Side-chain changes in a minibinder against MraZ

The target is the transcriptional regulator MraZ from Mycoplasmatota, or possibly one domain of it.

Target sequence: MYGQVERKLDDKNRITLPTLFRDVLGSTFFLTIGFDGNAELRSIENFNEYVSTIEQQSHFNKDARTLRRMILGRAMQLSVDSHGRVLLPKNIIDSLAIQKDIIFIGVGSFVELWAKESYEKMETEYDDEKISQIAQSLVSS

Starting binder sequence: SKAVEFLRMFFRALRVFLRMFYEEYRREGETGEARRRRDRKAREAERKFLRRLFAEFIKFMKAQ

Modelled complex:
Amino acid sequence: MYGQVERKLDDKNRITLPTLFRDVLGSTFFLTIGFDGNAELRSIENFNEYVSTIEQQSHFNKDARTLRRMILGRAMQLSVDSHGRVLLPKNIIDSLAIQKDIIFIGVGSFVELWAKESYEKMETEYDDEKISQIAQSLVSS
Amino acid sequence: SKAVEFLRMFFRALRVFLRMFYEEYRREGETGEARRRRDRKAREAERKFLRRLFAEFIKFMKAQ
Repeated sequence: MYGQVERKLDDKNRITLPTLFRDVLGSTFFLTIGFDGNAELRSIENFNEYVSTIEQQSHFNKDARTLRRMILGRAMQLSVDSHGRVLLPKNIIDSLAIQKDIIFIGVGSFVELWAKESYEKMETEYDDEKISQIAQSLVSS
Repeated sequence: SKAVEFLRMFFRALRVFLRMFYEEYRREGETGEARRRRDRKAREAERKFLRRLFAEFIKFMKAQ
């Protein structure tokens, strides 16, 4: 699923899930707080695939255990109400620095969630050549 | 911490990588089957990327 949609948080900390993404995510889905200002939304099935990828590393390796803790400790399950709204817990609002406006972005694999101000800052900061080189090196092998 | 900075940098790289698939998918049709196929390709590509990222994380942490 692809697309970019803007929505506003209401006074009860709820956000309307865009209809574009409702069928893909389902009535219950996972949110993972990212390391770079966004969150990632995945259907339960997609999240299980994501977890399976993390679990392929040896449980006896301490750095693998650290990786699992850092990623999975940032995940939580959210539900869509009968009006198509999702209640965002305060810790997510704080972690993402959400003020009012939220941007949803479908990137095929998952849906990103951004505070609008954070997204605008990220878009004005061009990805540096190092980040592009890392992406290319991981794809080409 | 160094671990957090490593993950920030690599998840930024993941975002750059996934944007490349968006341009390819824009040129294809938007039928239900085409969309499902694109989503499956994107998920597979993400998983391959993540397996590499996680291996590199472990190498990075071992070298610290």

Every structure and every effect on binding described here comes from computational prediction, not from measurement.

F10W in the binder, when compared with the starting sequence, produces tighter predicted binding. On the first helix, F10 lies against target I134 and L138, whereas the tryptophan keeps only I134. Around it, binder F17 picks up target L138, binder L14 meets target F110, and binder R12 gains a salt bridge to target E125, while the binder's N-terminal end leaves target M70. The benefit may come from this wider resettling more than from the larger ring's own contact. This design becomes the running best.

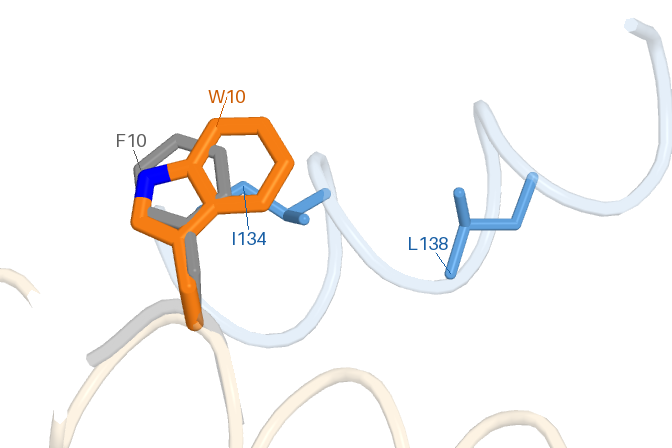
F10W beside target I134 and L138, with the old side chain in gray, the new one in orange and target residues in blue. Dashes in these pictures mark polar contacts in a single prediction; the text follows the consensus of the predictions, so the two can differ.

Against the target, the F17A+A42S variant is predicted to perform far worse than the running best. Binder F17 had covered A135, L138 and V139 on a target helix, and A42, on the binder's second helix, sat against target loop residues G108 and S109. The variant cannot be placed reliably, so there are no new contacts to read, and losing the ring cannot be separated from adding the hydroxyl.

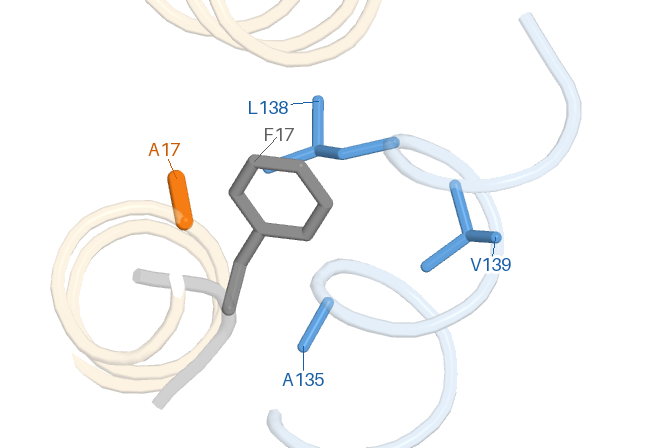
F17A, superimposed on the earlier design's pose, with target A135, L138 and V139.

R15A is expected to leave the binder holding the target far less tightly. This first-helix arginine pairs with target D36 and stretches along target E112, W114 and M122. With alanine, no dependable binding arrangement emerges. A methyl group is presumably much too small to span that surface.

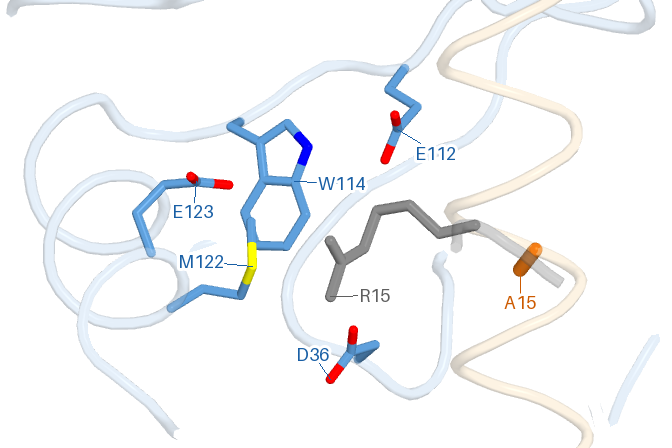
R15A, overlaid on the earlier design's pose, with target D36, E112, W114 and M122.

L50Y, when compared with the running best, produces equivalent predicted binding. The second-helix leucine touches target Y50, T53 and I54, and the tyrosine trades T53 for target I71. There seems to be room for a ring here but no net reward, so leucine stays.

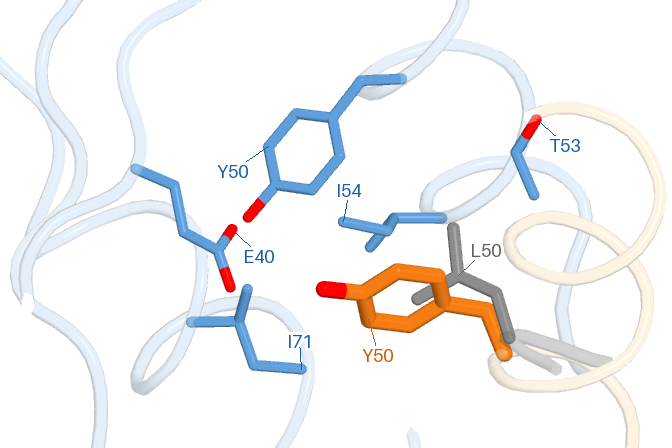
Binder L50Y among target Y50, T53, I54 and I71.

The R47K+K48E+F54Y variant performs on par with the running best in the prediction. All three changes lie on the second helix. Lysine preserves the salt bridge to target E49, and position 48 only grazes target S141 with either charge. Binder Y54 retains most of the phenylalanine's packing, losing target I71 but hydrogen bonding to the backbone of target R68. The interface is largely conserved, and none of the changes is kept.

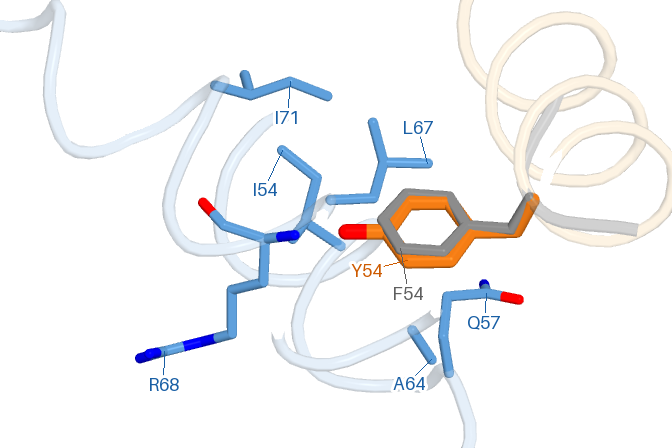
Binder F54Y with target I54, Q57, A64, L67, R68 and I71.

R15Y+F17L+E46W is predicted to leave the binder far more loosely attached. It removes the salt bridges from binder R15 to target D36 and from binder E46 to target R42, and trims the side chain facing target L138. It also puts a bulky ring where the glutamate lay beside target S109 and F110. No trustworthy complex results, and the cost cannot be assigned to one change.

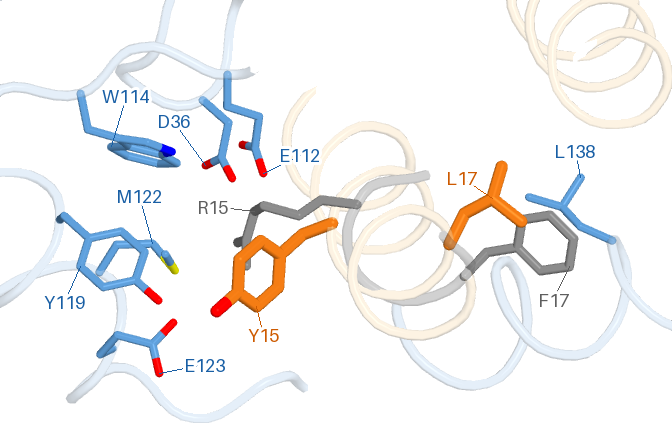
R15Y and F17L, set onto the earlier design's pose, with target D36, E112, W114 and L138.

F11E, set against the running best, produces much looser computed binding. F11 projects from the first helix onto target F35 and I71, both hydrophobic. The variant's position on the target is uncertain, but the likely problem is that a carboxylate is costly to bury there and replaces none of the ring's packing.

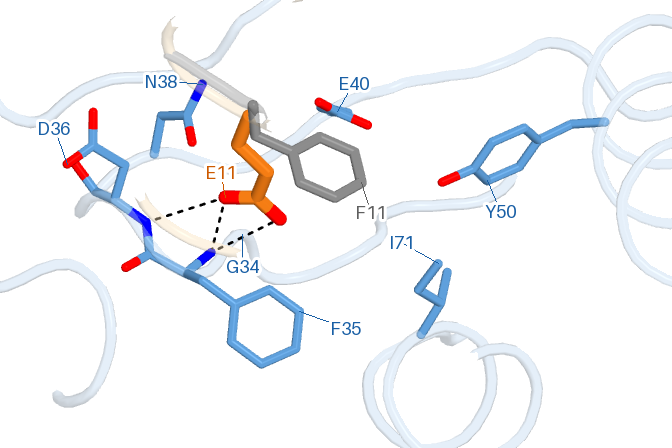
F11E with target F35, D36, E40 and I71.

Against the target, the F11V+R12L variant is modelled as far worse than the running best. Valine hardly reaches target F35 and loses target I71. Leucine still lies against target D36 and I131, but cannot make the arginine's salt bridges to target D36 and E125, and binder R15 loses its bridge to D36 too. Both poorer filling and lost charge pairing may contribute.

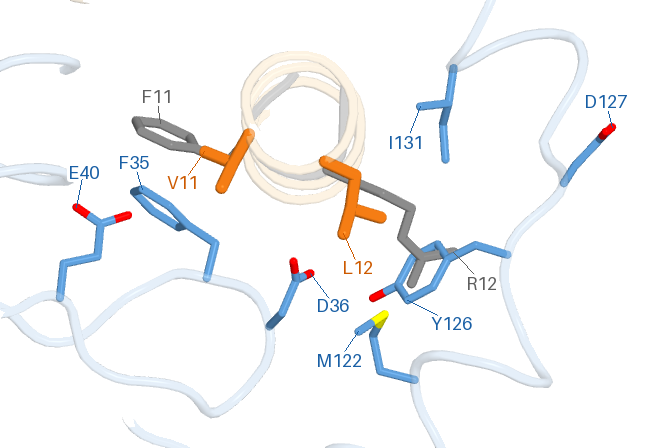
F11V and R12L with target F35, D36, Y126 and I131.

V16R+R38F is expected to leave the binder gripping the target more tightly. On the first helix, V16 touched target A135, whereas arginine forms a salt bridge with D127 in a target loop. On the second, F38 rests on target Y2 as the arginine did and adds a backbone hydrogen bond to it. Either change could be responsible, and both pass into the running best.

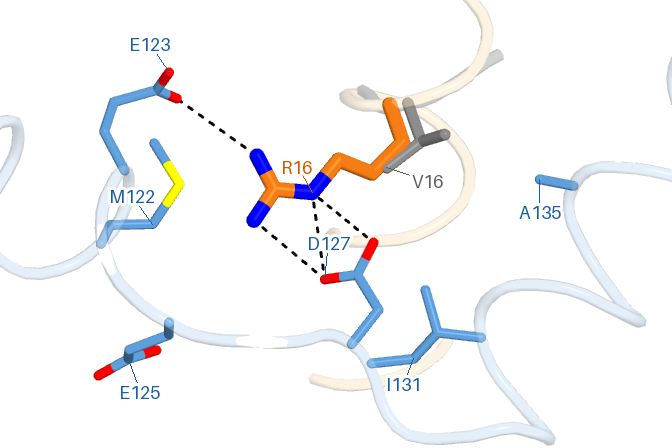
V16R with target E125, D127, I131 and A135.

F17V, when compared with the running best, produces equivalent modelled binding. Valine reaches the same target residues as phenylalanine, A135, L138 and V139, and binder F21 now meets V139 as well. In this setting a smaller hydrophobic side chain appears sufficient. The change is not carried forward.

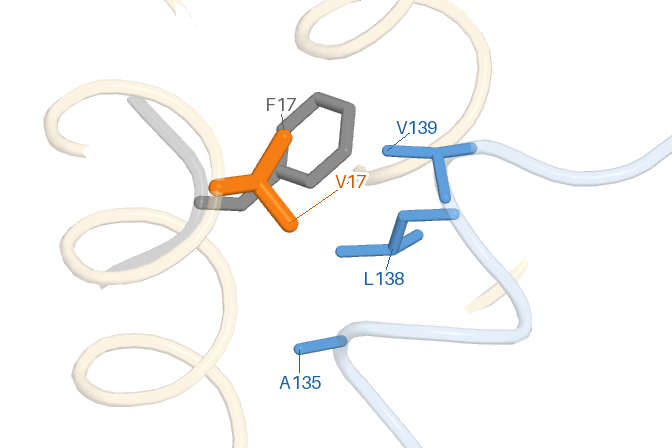
F17V facing target A135, L138 and V139.

The L53E variant is predicted to perform far worse than the running best. On the second helix, L53 leans on target L67, while glutamate finds no lasting partner. The distant hydrogen bonds from binder Y22 and F38 to target Q4 and Y2 also disappear. As at binder position 11, a charge seems poorly suited to a hydrophobic part of the interface.

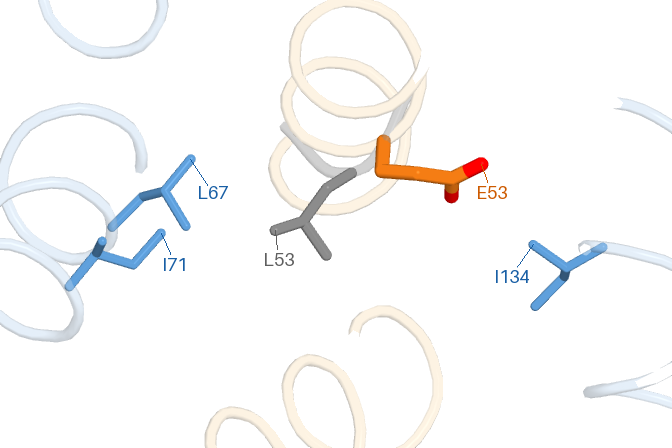
L53E with target L67, I71 and I134.

A13M+F17M+K48F leaves the binder, by prediction, binding less tightly. Binder A13 fits against target I131, I134 and A135, but methionine there touches only I134. M17 loses target V139, and F48 exchanges a hydrogen bond to the backbone of target S140 for contact with target L138. Binder M9 and W10 also come off I134. Extra bulk at position 13 may be prying the helices apart, though that change is not tested alone.

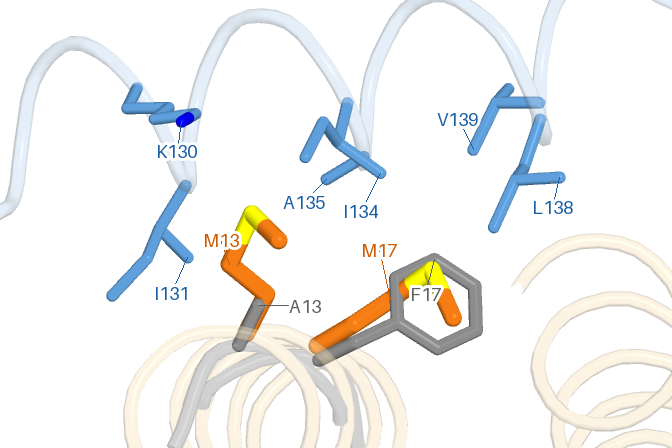
A13M and F17M along target I131, I134, A135, L138 and V139.

R19K+F38Y, relative to the running best, produces equivalent computed binding. On the first helix, lysine replaces a hydrogen bond to target Y119 with a salt bridge to target E123. Binder Y38 keeps both the packing and the backbone hydrogen bond with target Y2, so its hydroxyl appears to add little. Neither change is retained.

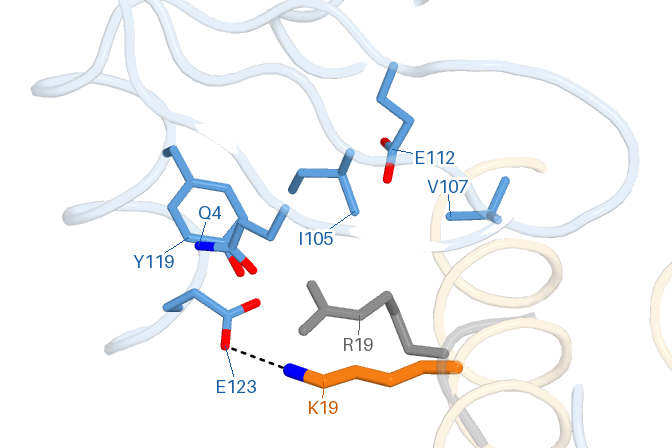
R19K near target E112, Y119 and E123.

Against the target, the F11W+R16K+F57H variant is expected to perform worse than the running best. Binder W11 still meets target F35 and I71 and adds a hydrogen bond to target E40. K16 maintains the bridge to target D127, and H57, on the second helix, stays against target D63 and L67. With so much preserved locally, the contacts do not readily explain the decline.

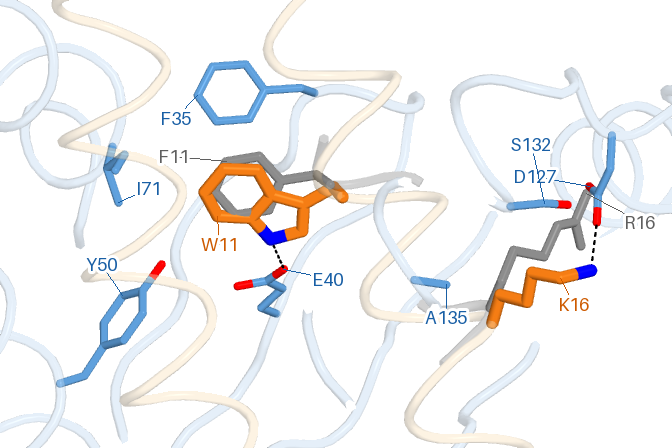
F11W and R16K with target F35, E40, I71 and D127.

R15L+L18F+F54L is predicted to loosen the binder's hold on the target. Binder L15 touches only target W114, giving up salt bridges to target D36 and E112 and contact with target M122. F18 covers target V107 and F110 just as leucine did, while binder L54 no longer reaches target I54, R68 or I71. The two shortened side chains are plausible causes, but neither is isolated.

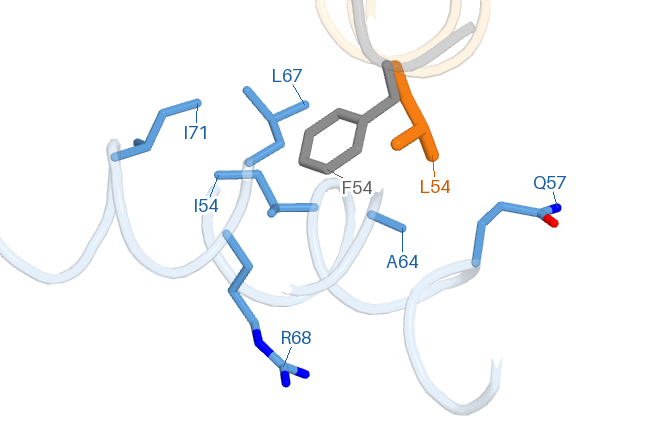
Binder F54L among target I54, Q57, A64, L67, R68 and I71.

R15W, when compared with the running best, produces equivalent predicted binding. The salt bridges to target D36 and E112 go, but the indole hydrogen bonds to E112 and lies against it and target M122. Taken with the alanine result, this suggests that reach and polar contact matter more here than positive charge itself. Arginine stays.

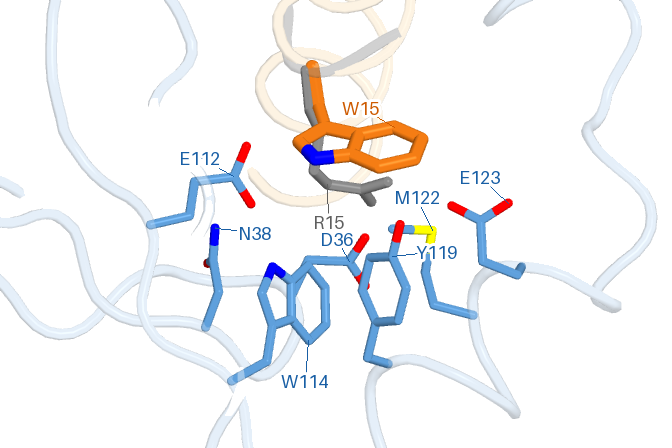
R15W with target D36, E112, W114 and M122.

The R16V+F17A+F21L variant performs better than the running best in the prediction. Restoring valine gives up the bridge to target D127 and returns to target A135. Binder A17 still touches A135 and target L138, while L21, a helical turn along, takes over target V139; the old F21 had only brushed target Y2. Leucine may be covering for the missing ring at 17, which could be why F17A fares differently here than alongside A42S, although the backgrounds differ too. All three changes are carried forward.

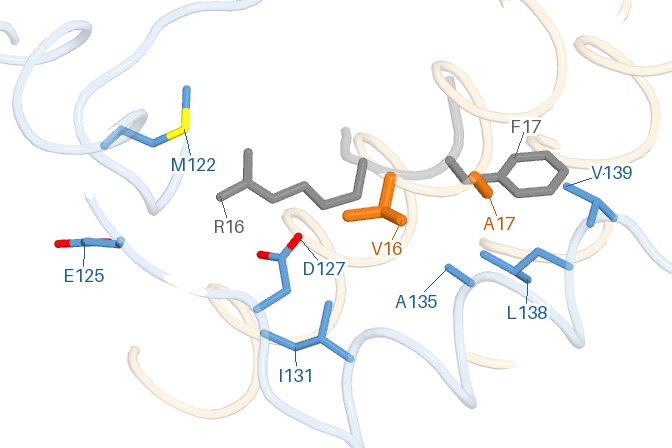
R16V and F17A with target D127, A135, L138 and V139.

R8I+L50W is expected to leave the binder binding just as tightly. On the first helix, isoleucine remains against target F35 and D36 but loses the salt bridge to D36. Binder W50 keeps the leucine's partners and adds target I71, which binder F11 now loses. Gains and losses may cancel, or each may be small, and the running best stands.

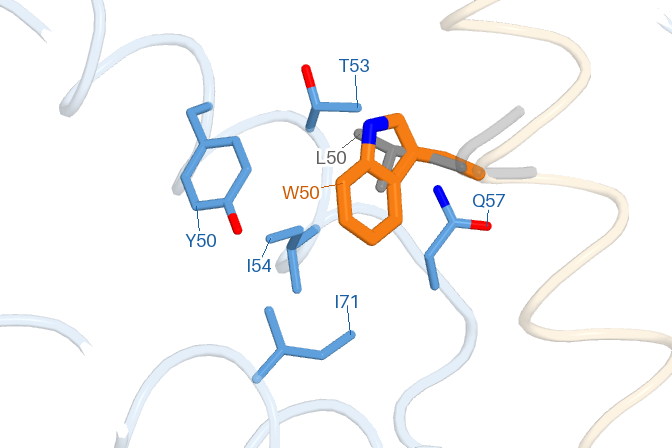
Binder L50W with target Y50, T53, I54 and I71.

The best design overall is the one produced by R16V+F17A+F21L. It differs from the start by F10W+F17A+F21L+R38F, has a confidently modelled interface, and is predicted to bind far better than the starting binder.

Final sequence: SKAVEFLRMWFRALRVALRMLYEEYRREGETGEARRRFDRKAREAERKFLRRLFAEFIKFMKAQ

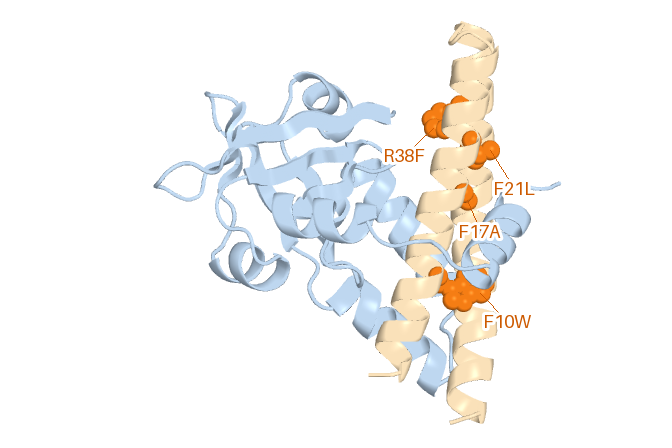
The whole final complex, with the target in pale blue, the binder in pale orange and side chains that differ from the start as orange spheres.

The predictions favor a binder that covers target F35, I54, L67 and I71 with hydrophobic side chains, here phenylalanine at binder positions 11, 54 and 57 and leucine at 7 and 53. Glutamate at 11 or 53 is very costly, and designs that shrink 11 or 54 also fall back, though always alongside other changes. Along the target helix from I131 to V139, the preferred combination is tryptophan at binder position 10 followed by compact nonpolar residues, A13, V16, A17 and L21.

Around these patches, the predictions favor arginines at binder positions 8, 12 and 15, facing the target's acidic D36, E112, E125 and D127. Binder position 15 appears to need a large side chain that can donate a hydrogen bond, with tryptophan serving as well as arginine. Binder position 38 accepts phenylalanine or tyrosine, and 50 tolerates aromatic rings without evident gain. The clearest things to avoid are placing acidic side chains against the hydrophobic patch and cutting position 15 back to alanine.